# Mutations in a nanobody designed against MmcQ

Target, MmcQ protein: MDLKNRLIAFAQTFNDVQIDHPFAKFPEYQVLRHRKSGKWFGLLMTVEKQKLGLEGTEMIGILDVKAAPEMVSIINQSRGYLPAYHMNKNHWLTALLDGSVSEKQLQSLLRDSYERTR

Starting nanobody, numbered sequentially along the chain: QLQLVESGGGLVQPGGSLRLSCEASGSISGIDLMAWYRQAPGKQRELVAWIASSGSTNYADSVKGRFTISRDNAKNTVYLQMNSLRPEDTAIYYCAARLKFEDPDNDHWGKGTPVTVSS

Computed backbone of the complex, before any changes:
Amino acid sequence: MDLKNRLIAFAQTFNDVQIDHPFAKFPEYQVLRHRKSGKWFGLLMTVEKQKLGLEGTEMIGILDVKAAPEMVSIINQSRGYLPAYHMNKNHWLTALLDGSVSEKQLQSLLRDSYERTR
Amino acid sequence: QLQLVESGGGLVQPGGSLRLSCEASGSISGIDLMAWYRQAPGKQRELVAWIASSGSTNYADSVKGRFTISRDNAKNTVYLQMNSLRPEDTAIYYCAARLKFEDPDNDHWGKGTPVTVSS
């Protein structure tokens, strides 16, 4: 099971989680939402590196999560993180799924995002 | 601009049925989900049901088995079929839309349609 699917499986251990695919043109994009409210707390995408401002033409997995604004401002410039792709850049961040951020840290980000979007 | 117009509310006896409609117009291409909320006098607005562009649905426990949300993408319209209505379903019903990639707290709202279930 790849990292993306392991993160989805981890998020499914939380209560009240729905996996959804709201993007007809990008069927591989997956939204993690609270089932009752429909609110998003995670967004898994595969994006060409150039679209993220990175060198190369390869596709890379990314995870968007909501985070405290003070954390967003600090962590954005750390290795493995970018300003949020698509989502609000003041309240969301993008983490690369290329191994530069540990799986344990990615899980922590998912849990924090889940709790903040309740 | 995205606009939402509700219709179909009215007066109905307990045990009766109503079908609410919400037509979306304007900037509709980015809609992630559409929802029905309701607010009874003196109470907080509560989520009744939502339907996502994917077809996924969810219902409040108080309406499960009695209400059905559905979507007609060709008409950009969402319906709430309300069966076995009870006096406690009396409320103003609001249509809401949530856009993709938007902060979840930035819902767009219709003006509401009143539903009265008289005992």

All structures and rankings here came from computed predictions of the interface, not from measurements.

## 1. D107Y

Binder residue D107, in CDR3, had no steady contact with the target. With tyrosine in its place, the variant ranked about the same. Y107 only grazed target K39, probably too lightly to matter, and the starting design remained the reference.

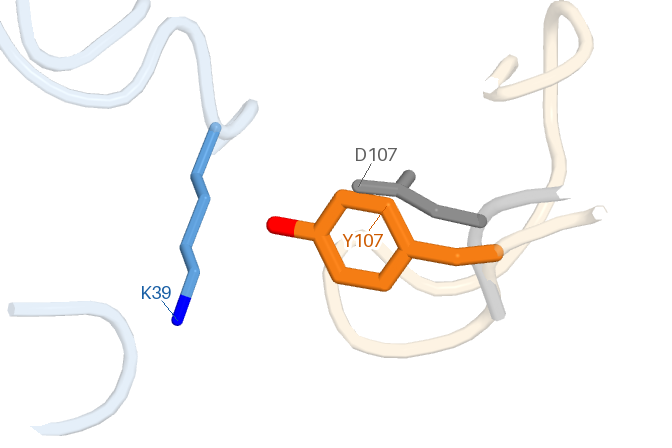
D107Y with target K39; in the close-ups, old side chains are gray, new ones orange and target residues blue. Each close-up shows one of several predicted models, with close polar atoms joined by dashes; a bond that most other predictions lack is treated as absent in the text.

## 2. M34T, K100Y and D107L

Of the residues mutated, only K100 in CDR3 engaged the target, hydrogen bonding to the P22 backbone and lying against P22, F23 and W40. The variant underperformed in silico and was dropped. Y100 kept the packing but not the hydrogen bond, while T34 (CDR1) and L107 (CDR3) made no steady contact. Binder D32 also lost its bond to target W40, and binder R98 came near the like-charged target R33. These polar changes may have been costly, but no single mutation could be blamed.

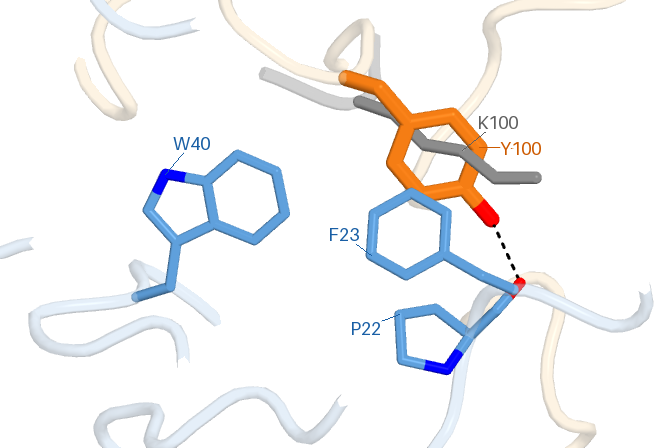
K100Y with target P22, F23 and W40.

## 3. W50Q

W50 in CDR2 rested against target R33, R35 and G38 and hydrogen bonded to the backbone of R35 and K36. The glutamine variant ranked far worse, and it could not be placed on the target with confidence. Glutamine can form hydrogen bonds, so the missing ingredient was probably the broad, flat indole ring.

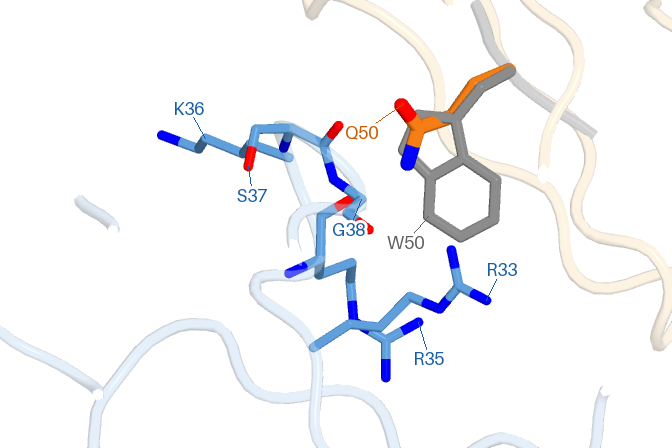
W50Q laid onto the reference pose, with target R33 and R35 to G38.

## 4. S56N

S56 in CDR2 formed a hydrogen bond with target D20. On its mutation to asparagine, the modelled interaction got stronger, and this variant became the reference. N56 bonded to the same aspartate. Its longer side chain may have reached the carboxylate with better geometry, although the contacts alone did not explain the gain.

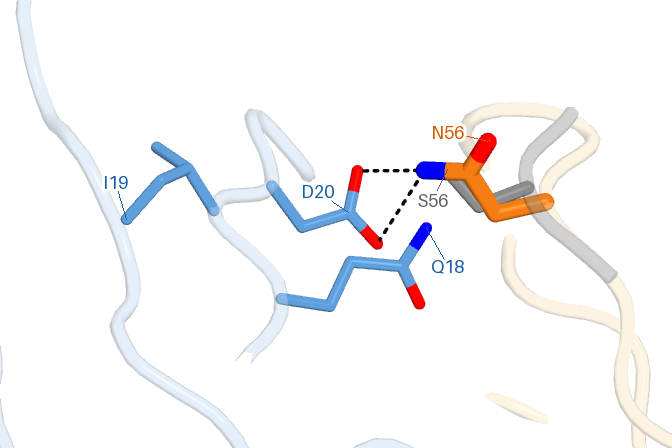
S56N with target Q18, I19 and D20.

## 5. D32G

D32 in CDR1 made a salt bridge with target R33, and both hydrogen bonded to and packed against target W40. Glycine here was far inferior by the score, and no reliable binding arrangement emerged. Removing the side chain probably took away an anchor, and may also have loosened the loop.

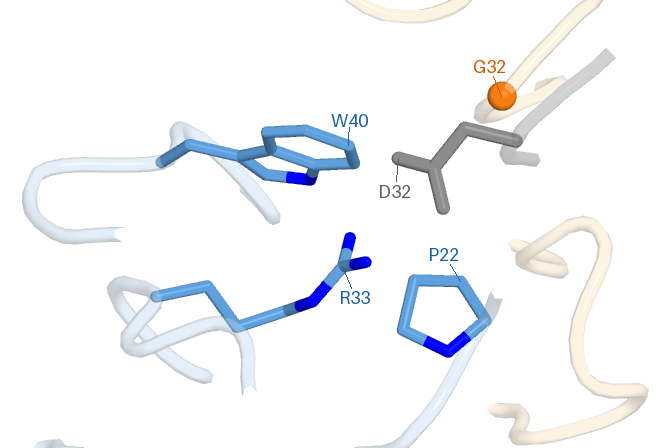
D32G with target P22, R33 and W40.

## 6. D32A

The same aspartate, the partner of target R33 and W40, was mutated to alanine. This variant also ranked far worse and gave no dependable model of the complex. Since alanine lacks the unusual flexibility of glycine, loss of the carboxylate was the likelier cause in both cases.

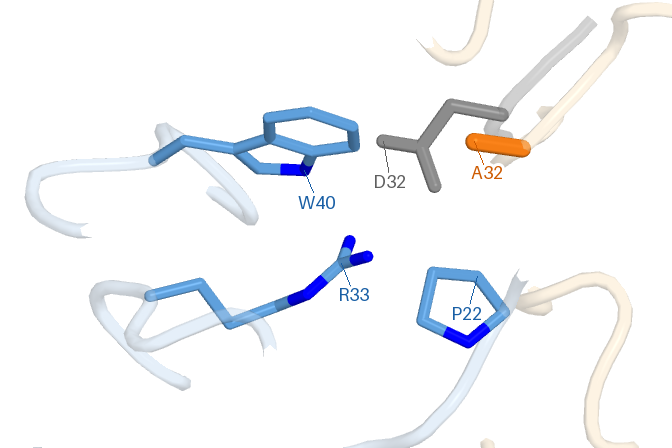
D32A with target P22, R33 and W40.

## 7. N58Q, D103V and P104Q

N58 in CDR2 lay against target R35. In CDR3, D103 formed a salt bridge with target K66, and P104 touched target K39 and W92. Together, the mutations made the modelled interaction weaker. Q58 reached target R35 and K36, V103 traded the salt bridge for contact with target N88, and Q104 had no steady partner. Binder F101 also lost contact with target W40. The lost charge pair and proline packing were plausible causes, but their effects could not be separated.

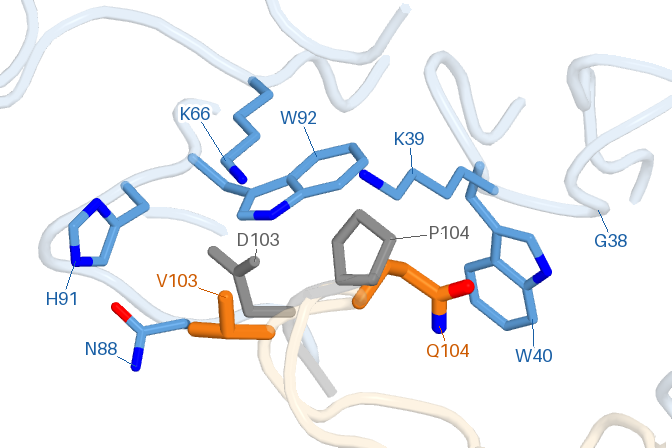
D103V and P104Q with target residues including K39, K66, N88 and W92.

## 8. F101N

F101 in CDR3 sat in a largely hydrophobic patch formed by target F23, W40, L43, H86 and M87. The asparagine variant ranked worse than the reference. N101 touched only H86, suggesting that a small polar amide could not cover this surface as a phenyl ring had. Further along the loop, P104 lost contact with target W92, and D105 lost its salt bridges to target K39 and K66.

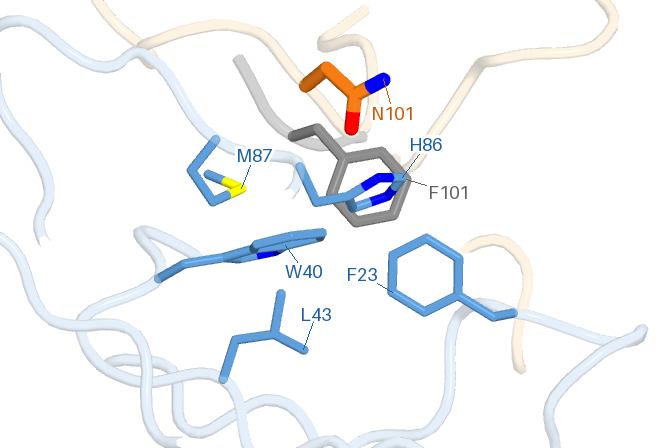
F101N with target F23, W40, L43, H86 and M87.

## 9. F101P

Proline next replaced F101 at the same patch of target F23, W40, L43, H86 and M87. The variant underperformed by a wide margin in silico, and its position on the target was uncertain. Besides removing the aromatic ring, proline restricts the backbone, so it may have distorted CDR3 in a way that asparagine did not.

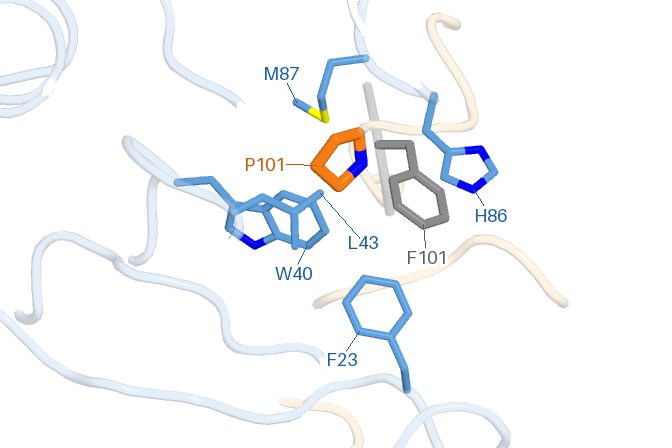
F101P laid onto the reference pose, with target F23, W40, L43, H86 and M87.

## 10. P104W

P104 in CDR3, which touched target K39 and W92, was mutated to tryptophan. The result was inferior by the score. W104 kept contact with K39 alone, and neighboring D105 lost its salt bridges to target K39 and K66. The compact, rigid proline may have supported a loop shape that the bulkier residue could not.

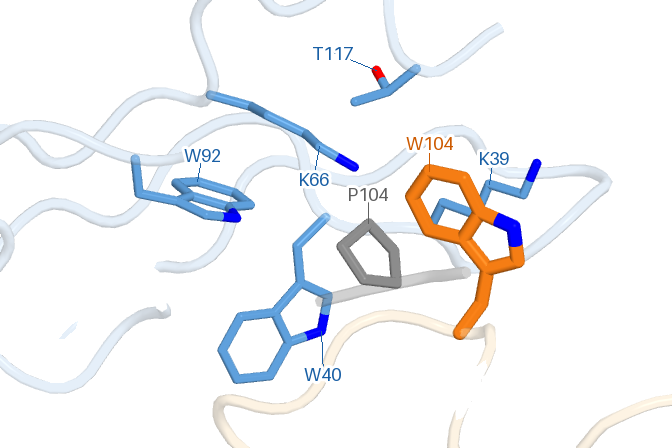
P104W with target K39, W40, K66, W92 and T117.

## 11. D32I, L33D and K100L

In CDR1, D32 engaged target R33 and W40, and L33 lay against target G38. K100 in CDR3 contacted target P22, F23 and W40. With all three mutated, the modelled interaction got much weaker. Binder D33 took over the salt bridge to target R33 and the hydrogen bond to W40, while I32 settled against target P22, F23 and W40. L100 had no steady contact, binder S54 lost its bond to target D20, and F101 parted from target F23 and W40. Moving the acid along by one position apparently could not make up for the wider disruption.

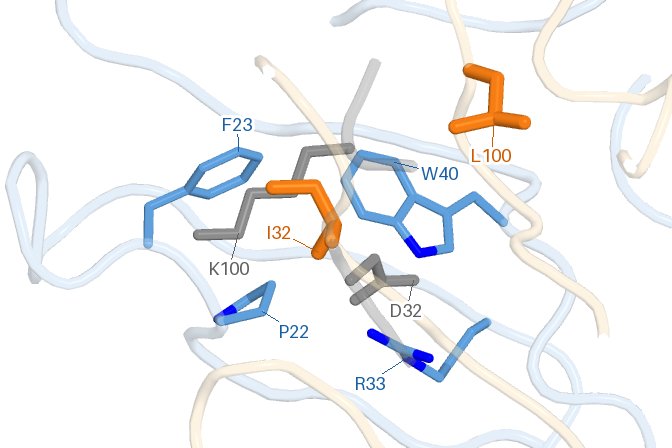
D32I and K100L with target P22, F23, R33 and W40.

## 12. S53T

S53 in CDR2 only brushed target P22. The threonine variant outperformed the reference in silico and replaced it, carrying S56N and S53T forward. T53 touched P22 just as lightly, while binder P104 lost contact with target W92 and D105 lost its salt bridges to target K39 and K66. The contacts did not account for the gain, but they showed that losing those bridges need not lower the ranking.

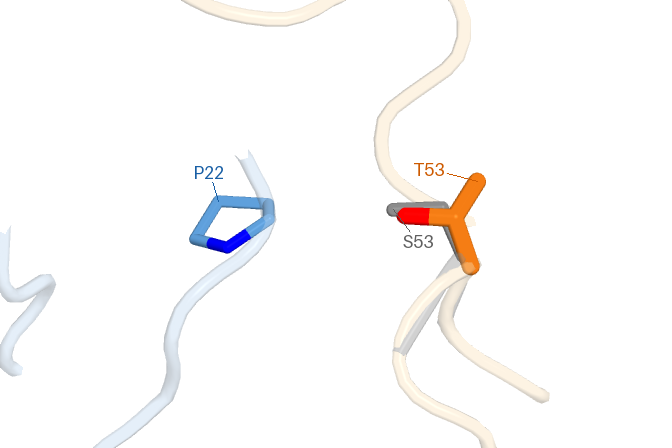
S53T with target P22.

## 13. W50H

Histidine replaced W50, which packed against target R33, R35 and G38 and bonded to the backbone of R35 and K36. The variant ranked far worse, with no trustworthy placement on the target. Taken with W50Q, this suggested that neither a hydrogen bond donor nor a small aromatic ring could stand in for the full indole.

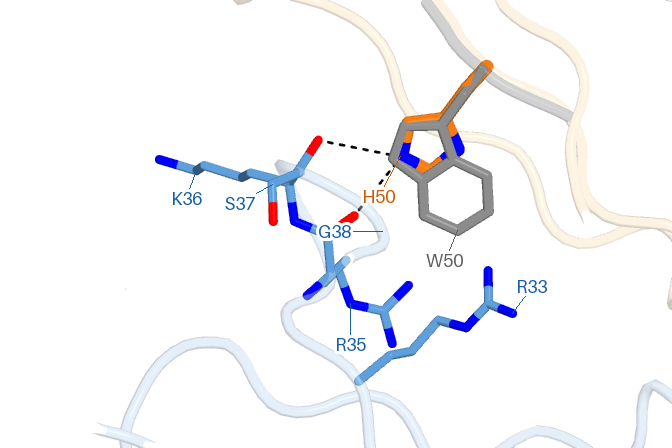
W50H with target R33 and R35 to G38.

## 14. N56S, K100Y and N106I

N56 in CDR2 bonded to target D20. In CDR3, K100 contacted target P22, F23 and W40, whereas N106 had no steady partner. The combination was far inferior by the score. S56 bonded to target Q18 and D20, and I106 made no lasting contact. Y100 stayed against F23 and W40 but lost P22, including the backbone hydrogen bond, and adjacent F101 lost target F23 and L43. Undoing the favorable S56N and disturbing the hydrophobic patch may both have contributed.

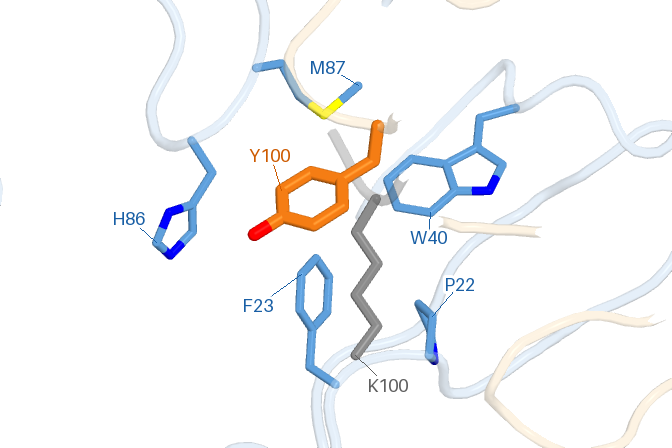
K100Y with target P22, F23, W40, H86 and M87.

## 15. D32Y, L33Q and W50D

These mutations altered D32, which engaged target R33 and W40; L33, which touched target G38; and W50, which lay along target R33, R35, K36 and G38. The modelled interaction became far weaker, and the binder shifted on the target. Y32 met target P22, F23 and W40, Q33 bonded to target D20, and D50 formed a salt bridge with target R33. Binder S54 and N56 lost their bonds to D20. The new contacts apparently could not replace the old, consistent with the single mutations at positions 32 and 50.

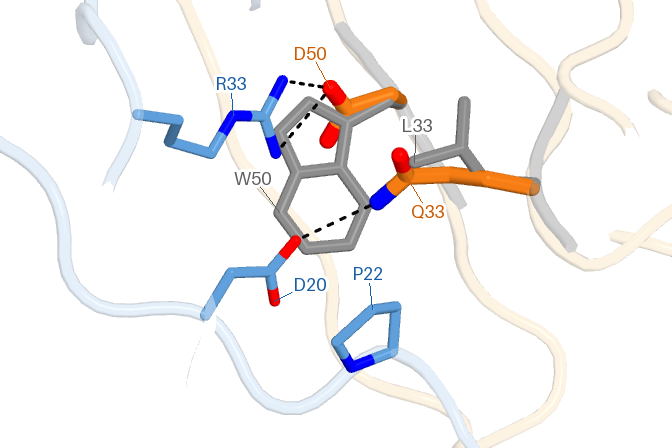
W50D and L33Q with target D20, P22 and R33, the previous binder laid onto the new pose.

## 16. G30S, T53S and R98W

G30 in CDR1 had no steady contact, T53 in CDR2 grazed target P22, and R98 in CDR3 bonded to the backbone of target S37. The variant ranked better and became the reference, with position 53 back to serine.

S30 still had no steady partner and S53 still grazed P22, but W98 now lay against target K39. Binder L33 gained contact with K39 too, W50 reached target S37, and N58 exchanged packing against target R35 for a bond to its backbone. Binder L47 and K100 lost contact with target S37 and W40, respectively. Replacing a positive charge with an aromatic ring plausibly suited this basic stretch of the target, although R98W was never tested alone.

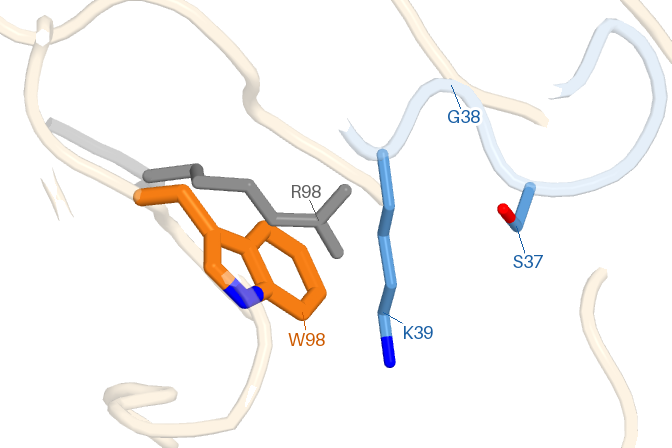
R98W with target S37, G38 and K39.

## 17. D105G

In the new reference, D105 in CDR3 formed a salt bridge with target K66. The glycine variant underperformed heavily in silico. G105 made no steady contact, and binder L33 lost its contact with target K39. The missing charge pair may have mattered, but variant 12 had improved without it, so added flexibility in CDR3 could also have played a part.

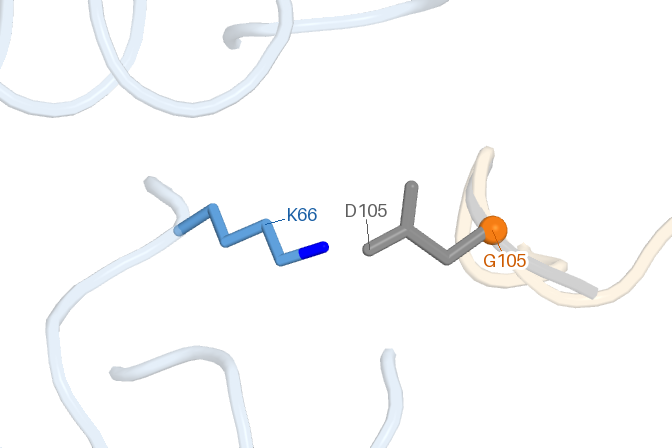
D105G with target K66.

## 18. W98F

W98 in CDR3, which rested against target K39, was mutated to phenylalanine. This variant ranked far worse, and tryptophan was retained. F98 still touched K39, but binder L33, W50 and P104 lost contact with target K39, S37 and T117, respectively. The larger indole may have supported the surrounding interface in a way that a phenyl ring could not.

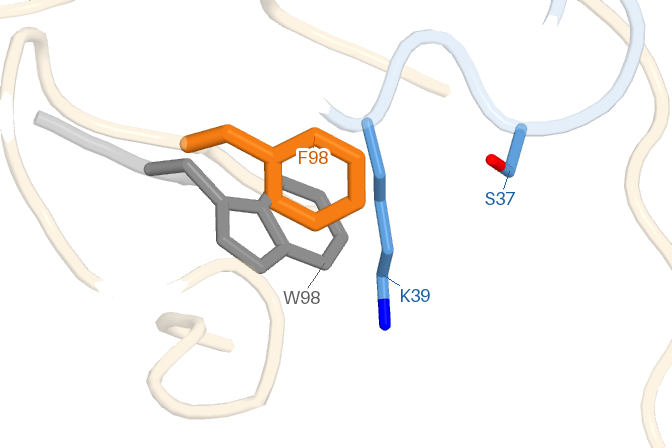
W98F with target S37 and K39.

## Final design

Variant 16 was the best overall. It differed from the starting nanobody by G30S, S56N and R98W, ranked far better than it, and had a confidently predicted interface.

Final sequence: QLQLVESGGGLVQPGGSLRLSCEASGSISSIDLMAWYRQAPGKQRELVAWIASSGNTNYADSVKGRFTISRDNAKNTVYLQMNSLRPEDTAIYYCAAWLKFEDPDNDHWGKGTPVTVSS

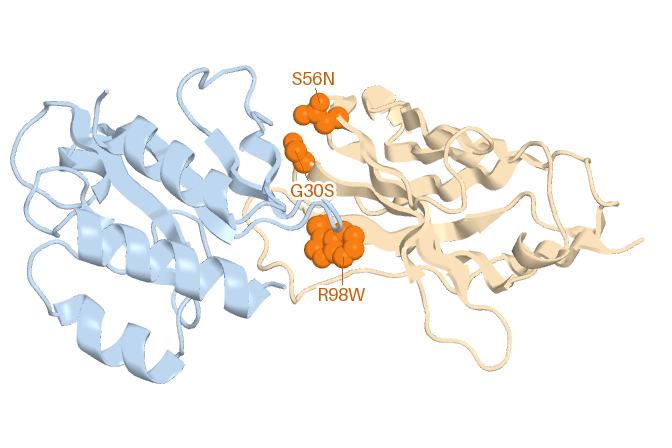
The final complex, with the target in pale blue, the binder in pale orange and side chains that differ from the start as orange spheres.

## What the predictions favored against MmcQ

The clearest anchors were binder positions 32, 50 and 101. The predictions favored aspartate at 32 to pair with target R33 and W40, tryptophan at 50 to cover the target stretch from R33 to G38, and phenylalanine at 101 to fill the hydrophobic patch around target F23, L43 and M87.

Around these anchors, they favored tryptophan over phenylalanine at 98, against target K39, and asparagine over serine at 56, as a hydrogen bond donor to target D20. CDR3 did best with a compact proline at 104 and aspartate at 105. The best design also kept K100 bonded to the target P22 backbone and D103 paired with target K66, although those positions were only mutated in combination with others.

The changes to avoid, by these predictions, were shrinking the aromatic residues at 50, 98 or 101, removing the acid at 32, and placing proline at 101, tryptophan at 104 or glycine at 105. New contacts elsewhere did not compensate for a lost anchor in any variant.